The target is a NIPSNAP family protein from Nocardioides sp. HM61.

Target sequence: MITCVIDYTIDPAKTADFERFAAEWIRLVNEHGGQHHGYFLPAEGASDRALALFTFPSLARYEEFRALFGEHPEFIAADRIRDESGCVVRYERTFMRPVFAGDSPTA

Starting binder sequence: SPPSLMALTEEAAERLVAMLRRRYGAGNPEVQRFERAFRQNGREGVIAQLFQLAGTARTAQQERDAYREARELVAEALAQ

Here is the predicted structure of the unmutated complex.
């Protein structure tokens, strides 16, 4: 199991566009071999930071998902939301090993 | 077209890190991240670091370009 953590800097004036972007990516991850844990937008504190977390069985399965970017019409459409609105100012992607509630300790 | 990142072998991962060091220098922070990734997790660490190259991409095209660059690095390392 490998979890992708995306740390976004967003434009606070464009949160509606970011929410549309997030909704599409939640669906795409869940339909293409992943498990999305949600997008998390500002409530209190900084107005321009958001997080997304999703998990794949392996980096190999993540790469199969990644291969659809720029090729599959629905992925192109989801990326267009970001590119045309400018709702995402920047982002960083980090891969982490998950520990979920009820999981056994890793040997 | 360039190969999958998963095509990287353990030997090619070491060559990839050495190639980056020659190209950008030992003091380059990205080179140091690749060296640490290889030292800590071998091939798997380098593959994960290759996926992280996009960093501060603003557009979908910049993200795709970074992924293609990562695959080109794999191709170069495999060819050596």
């Amino acid at each position: 199991m490998i979890t992708c953590v995306i740390d976004y800097t967003i434009d606070p004036a464009k949160t509606a566009d970011f929410e549309r972007f997030a909704a599409e990516w939640i669906r795409l991850v869940n339909e293409h071999g992943g498990q999305h844990h949600g997008y998390f937008l500002p409530a209190e504190g900084a107005s321009d930071r958001a997080l997304a977390l999703f998990t794949f069985p392996s980096l190999a399965r993540y790469e199969e998902f990644r291969a659809l970017f720029g090729e599959h019409p629905e992925f192109i459409a989801a990326d267009r939301i970001r590119d045309e609105s400018g709702c995402v100012v920047r982002y960083e992607r980090t891969f982490m090993r998950p520990v979920f509630a009820g999981d056994s300790p890793t040997a | 077209s360039p190969p999958s990142l998963m095509a990287l072998t353990e030997e090619a991962a070491e060559r990839l890190v050495a190639m980056l060091r020659r190209r950008y220098g030992a003091g380059n922070p990205e080179v140091q991240r690749f060296e640490r990734a290889f030292r800590q997790n071998g091939r798997e660490g380098v593959i994960a670091q290759l996926f992280q190259l996009a960093g501060t991409a603003r557009t979908a095209q910049q993200e795709r370009d970074a992924y293609r660059e990562a695959r080109e690095l794999v191709a170069e390392a495999l060819a050596q």

All structures and outcomes here are computational predictions, not measurements.

## Candidate 1: A60->G

With A60->G in the binder, predicted binding is essentially unchanged. A60, in helix 4, rests against target D79 and hydrogen-bonds through its backbone to target D83. Glycine loses the packing but keeps the bond, suggesting that the methyl group matters little. The starting design remains the template, the best design so far, on which each edit is made.

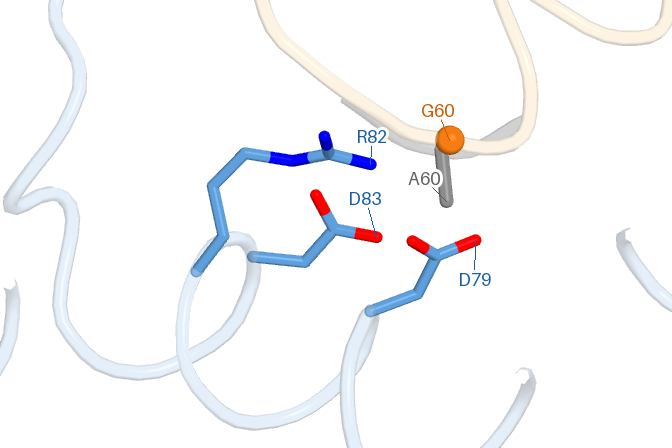
A60->G near target D79, R82 and D83, with the old side chain gray, the new one orange and target residues blue. Only one of the repeated predictions is pictured each time, with dashes for its possible hydrogen bonds; the discussion ignores those that don't recur across predictions.

## Candidate 2: A60->L

A60->L is predicted to weaken binding. Where alanine fits against target D79 and D83, leucine leaves the binder without a reliable placement. A branched, nonpolar side chain may be too bulky beside these acids. The edit is dropped.

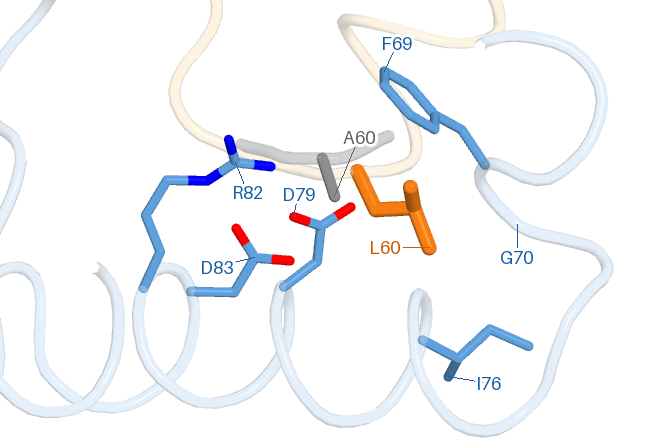
A60->L near target D79, R82 and D83.

## Candidate 3: R58->A

R58->A leaves predicted affinity about level. The binder's loop arginine lies against target V89 and hydrogen-bonds to its backbone, whereas alanine only grazes that area. Binder E63 gains a salt bridge to target R82, which may offset the loss. The template keeps R58.

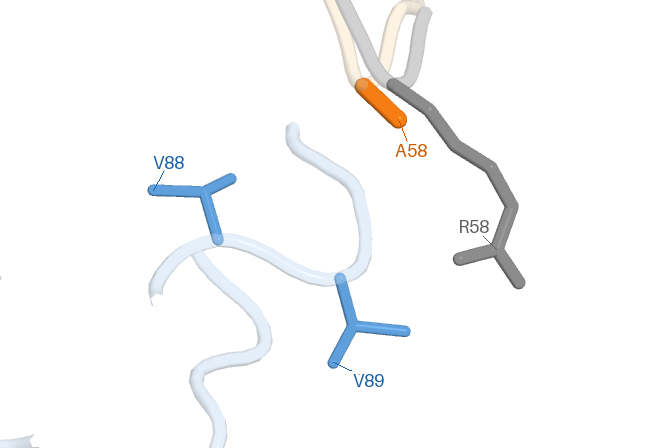
R58->A beside target V88 and V89.

## Candidate 4: E63->R

Predicted affinity falls sharply with the binder edit E63->R. This helix 4 glutamate forms salt bridges with target R66 and R93 and a hydrogen bond with target Y91. Arginine yields no dependable complex, probably because it brings positive charge to an already positive site. Glutamate stays.

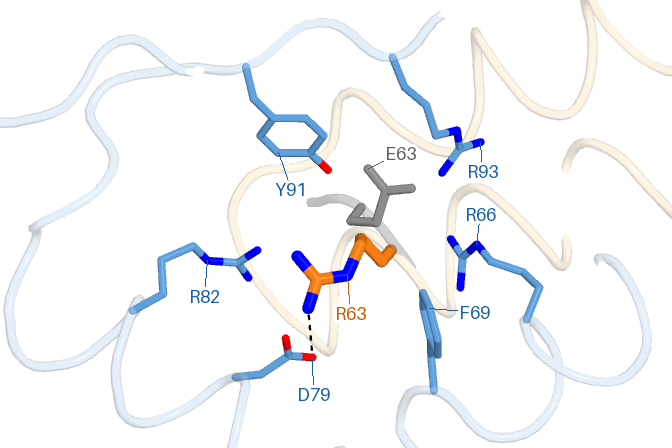
Binder E63->R among target R66, R82, Y91 and R93.

## Candidate 5: I47->V

I47->V is inferior by the score and is discarded. Both side chains, in binder helix 3, only brush target L59. Valine is one carbon smaller and offers less nonpolar surface, but the contacts do not clearly explain the decline.

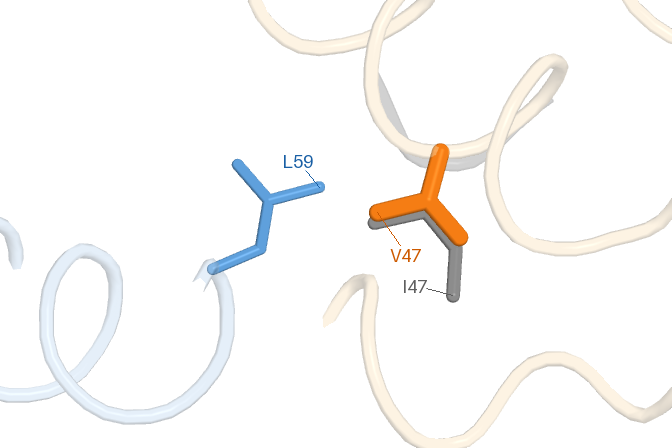
I47->V next to target L59.

## Candidate 6: E63->T

E63->T in the binder is expected to reduce affinity greatly. Short, neutral threonine cannot replace glutamate's salt bridges to target R66 and R93, and the bound arrangement becomes uncertain. Merely avoiding a positive charge is not enough, so the site appears to need a negative one. The template is unaltered.

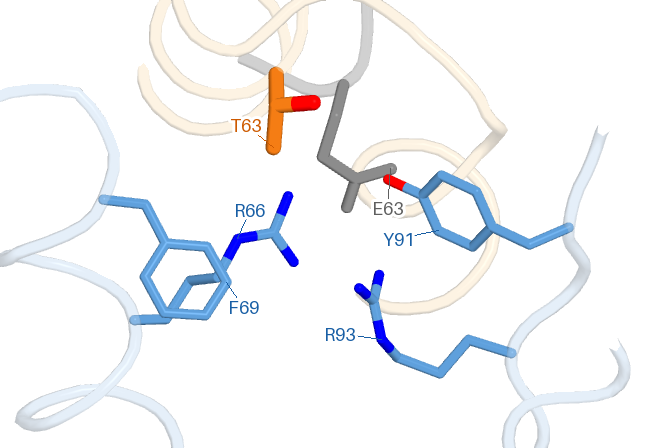
Binder E63->T facing target R66, Y91 and R93.

## Candidate 7: A57->P

A57->P is predicted to strengthen binding. This binder loop position packs against target Y91 both before and after the edit, so the contacts alone do not account for the gain. Proline's ring restricts the backbone and may hold the loop in a suitable shape. The new template carries P57.

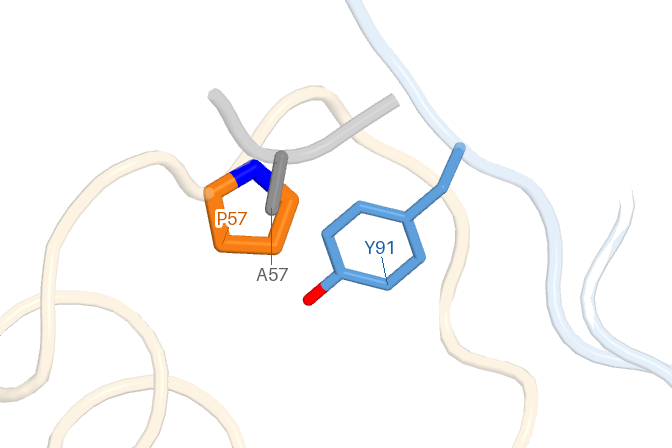
A57->P against target Y91.

## Candidate 8: T59->L

With T59->L, predicted binding is greatly reduced. The binder's threonine sits in the loop before helix 4, at the fringe of target R82 and D83. With leucine, no convincing complex emerges. So slight a contact explains little, though threonine's hydroxyl may help cap the start of the helix. T59 is retained.

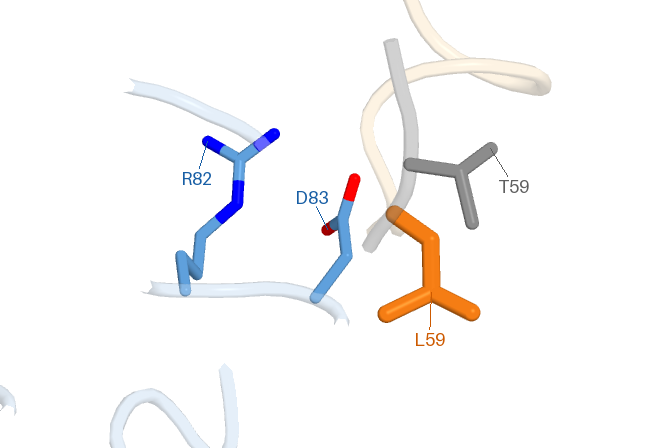
T59->L near target R82 and D83.

## Candidate 9: L5->K

L5->K is predicted to weaken binding severely. L5, in the binder's N-terminal loop, packs against target E63 and hydrogen-bonds to it through the backbone. Lysine could in principle pair with that acid, yet the binder finds no well-defined position. Leucine's nonpolar packing may matter more than a potential salt bridge. The edit is set aside.

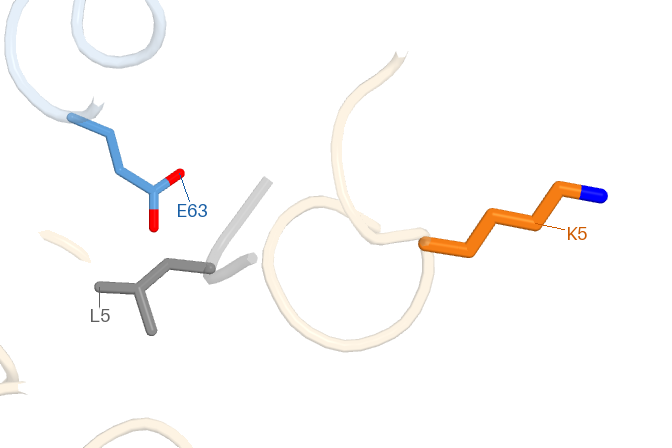
L5->K beside target E63, with the variant overlaid on the earlier design's pose.

## Candidate 10: Q62->R

Q62->R makes no appreciable difference to predicted binding. Neither residue at this position in binder helix 4 keeps a consistent contact with the target, which probably explains why the added charge is tolerated. The template keeps glutamine.

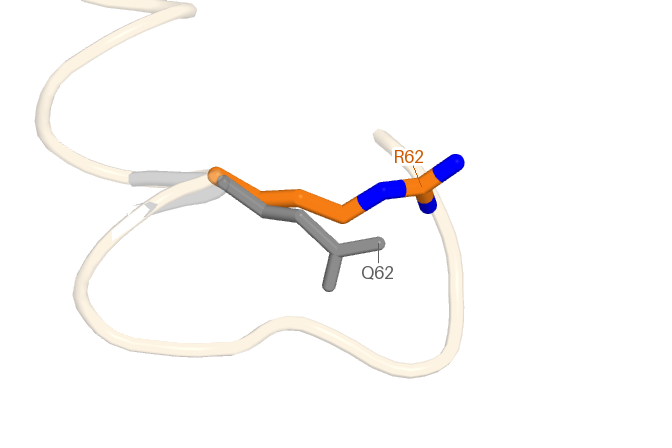
Q62->R, with no target residue near enough to be drawn.

## Candidate 11: A60->F

A60->F in the binder is far inferior by the score. Alanine's close fit at target D79 and D83 gives way to an uncertain binding mode. With glycine tolerated and both leucine and phenylalanine penalized, the likely explanation is limited room. Alanine stays.

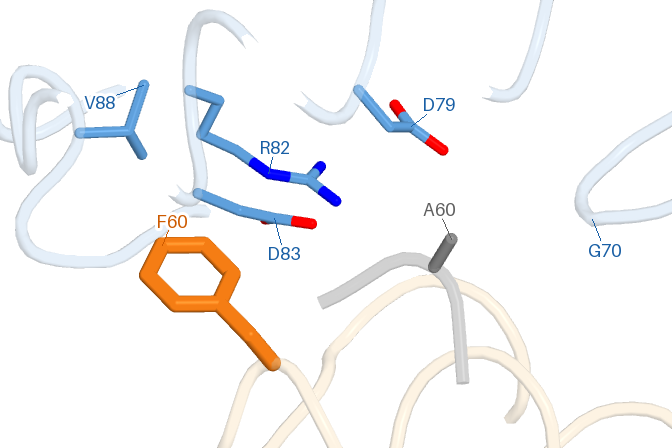
A60->F near target D79, R82 and D83, with the variant superposed on the earlier design's pose.

## Candidate 12: T59->W

Predicted affinity falls with T59->W. Threonine's light touch on target R82 and D83 disappears, and tryptophan finds no lasting partner. Contacts shift elsewhere too: binder I47 and A48 lose their packing on target L59 and F95, while binder T56 meets target E92. Tryptophan costs less than the smaller leucine did, so bulk alone is an unlikely cause, and both may lack threonine's local structural role. The edit is not kept.

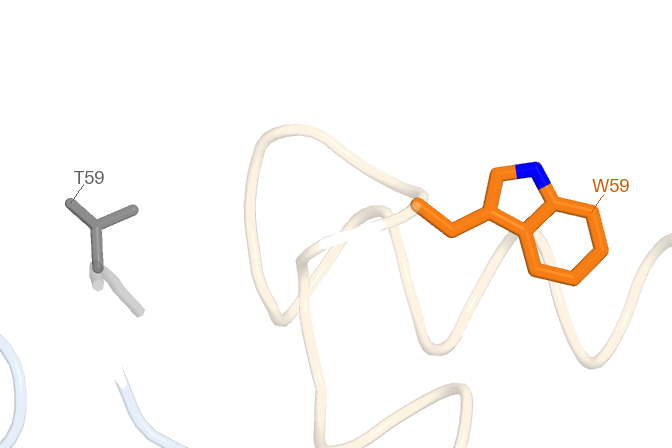
T59->W, with the old binder overlaid on the new pose and no target residue close enough to draw.

## Candidate 13: F51->Y

F51->Y is expected to reduce affinity drastically. F51, in binder helix 3, nestles among target L59, Y62, E63, R66 and F95, and its backbone hydrogen-bonds to target R93. Tyrosine adds only a hydroxyl, yet the complex can no longer be modelled with confidence. The pocket probably lacks either room or a partner for that polar group. F51 remains.

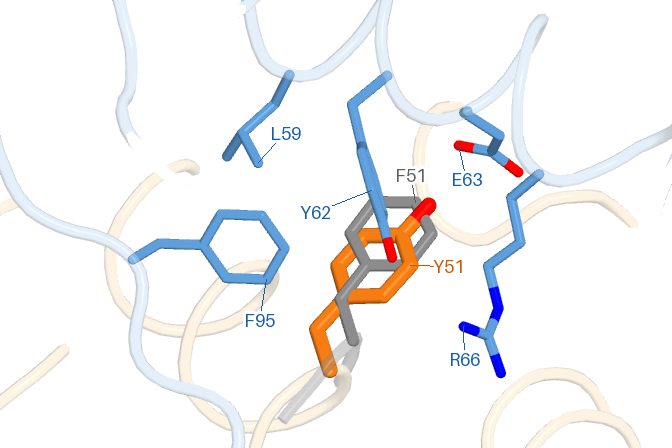
F51->Y among target L59, Y62, E63, R66 and F95.

## Candidate 14: L5->E

L5->E sharply lowers predicted affinity. Leucine packs and makes a backbone hydrogen bond at target E63, whereas glutamate leaves the binder's placement unresolved. Repulsion between the acids may contribute, but lysine also fares badly, so loss of the nonpolar side chain is the likelier shared cause. The template keeps L5.

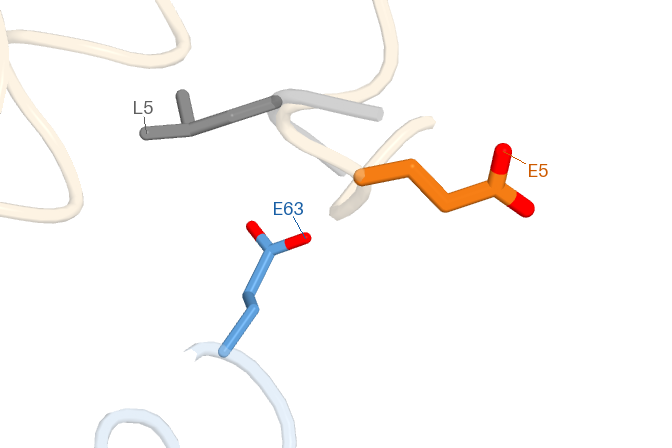
L5->E beside target E63, with the variant placed on the earlier design's pose.

## Candidate 15: Q52->S

Predicted binding is improved by Q52->S. The binder's loop glutamine lies across target R93, T94 and F95, and serine exchanges that packing for a hydrogen bond to the R93 backbone. Farther away, binder R64 gains a salt bridge with target E71. A small polar residue may let the loop settle more comfortably against the target strand. S52 joins P57 in the template.

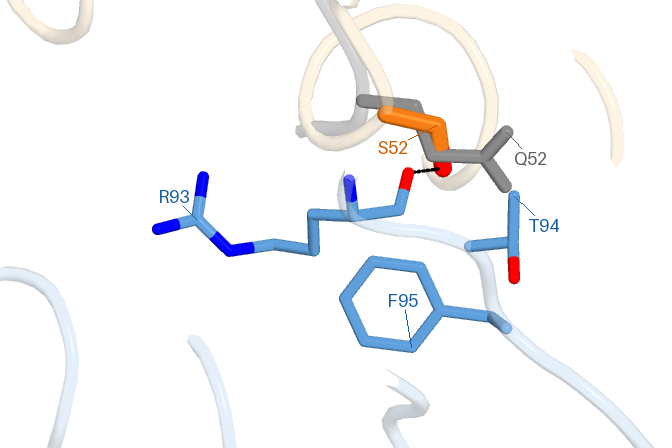
Q52->S along target R93, T94 and F95.

## Candidate 16: L53->Y

L53->Y is expected to enhance affinity greatly. Leucine, in the binder's strand, scarcely reaches target R93. Tyrosine packs against target Y91, and its backbone hydrogen-bonds to that of R93. The aromatic contact plausibly steadies the pairing of the two strands.

Binder A48 and P57 also gain packing on target L59 and R82, respectively. The predicted gain comes even though S52 loses its hydrogen bond and binder R58 approaches the like-charged target R93. Y53 enters the template.

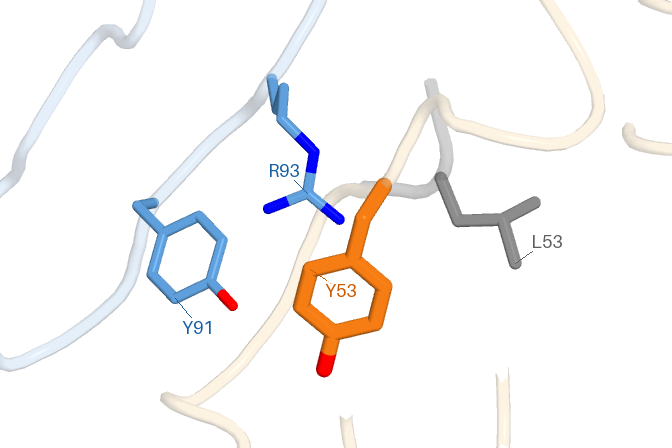
L53->Y with target Y91 and R93.

## Candidate 17: S52->E

With S52->E, predicted affinity falls steeply. Serine now only skims target R93, T94 and F95, while glutamate packs against them and hydrogen-bonds to the F95 backbone. However, binder Y53 loses its packing on target Y91, and binder A48 on target L59. As with glutamine, a longer side chain may gain local contact at the expense of the wider fit. S52 stays.

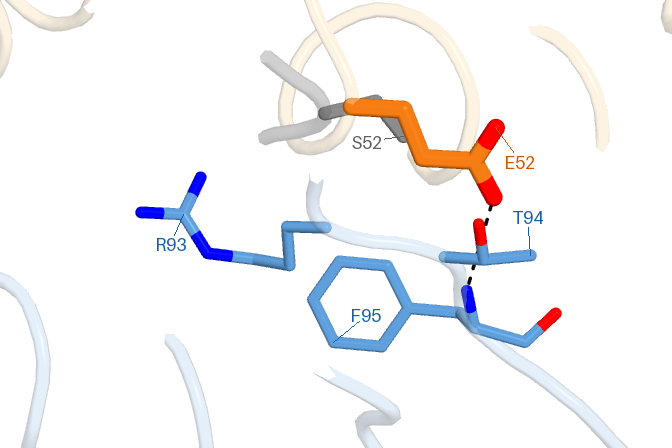
S52->E along target R93, T94 and F95.

## Candidate 18: E63->D

The binder edit E63->D is predicted to weaken binding. Aspartate keeps the salt bridges to target R66 and R93 and the hydrogen bond to Y91, but packs on target Y91 instead of F69. Binder Y53 loses its own packing on Y91, and binder S4 its hydrogen bond to target E63. Preserving the charge probably makes this edit milder than arginine or threonine, while the shorter reach may force the interface to adjust. Glutamate is kept.

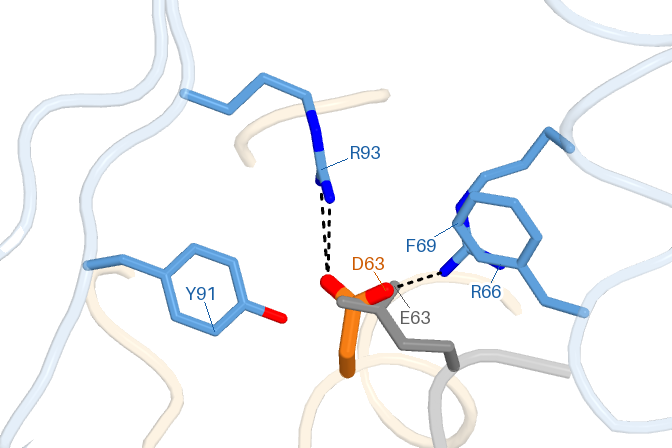
Binder E63->D among target R66, F69, Y91 and R93.

## The final design

The best design overall is candidate 16, which carries A57->P, Q52->S and L53->Y. Its predicted binding is much stronger than that of the starting design, and its interface is modelled with confidence.

Final binder sequence: SPPSLMALTEEAAERLVAMLRRRYGAGNPEVQRFERAFRQNGREGVIAQLFSYAGTPRTAQQERDAYREARELVAEALAQ

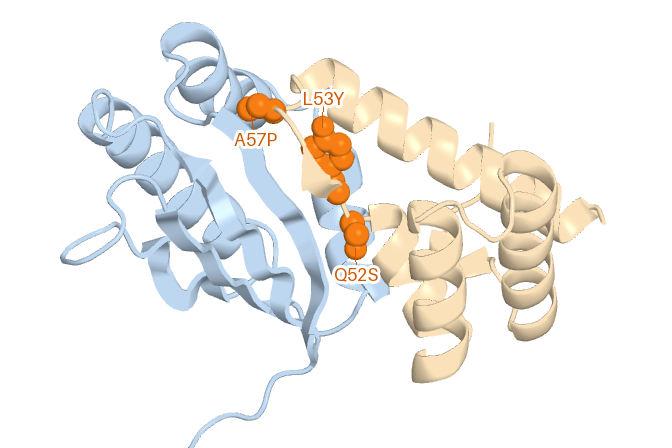
The final complex, with the target pale blue, the binder pale orange and side chains that differ from the start as orange spheres.

## What this target wants

The predictions favor phenylalanine at binder position 51, in the pocket around target Y62 and F95, and an acid at binder position 63, facing target R66, Y91 and R93, with glutamate preferred to aspartate. They also favor nonpolar residues along the target helix bearing L59 and E63: leucine at binder position 5, and isoleucine over valine at 47.

Along the target strand, the favored binder has a small serine at 52, a tyrosine at 53 that packs on target Y91, and a proline at 57 in the following loop. Binder position 59 does best as threonine and 60 as a small residue, while 58 and 62 tolerate the edits tried.

The predictions argue against a charge at binder position 5, a ring hydroxyl at 51, a long side chain at 52, large nonpolar residues at 59 or 60, and loss of the negative charge at 63.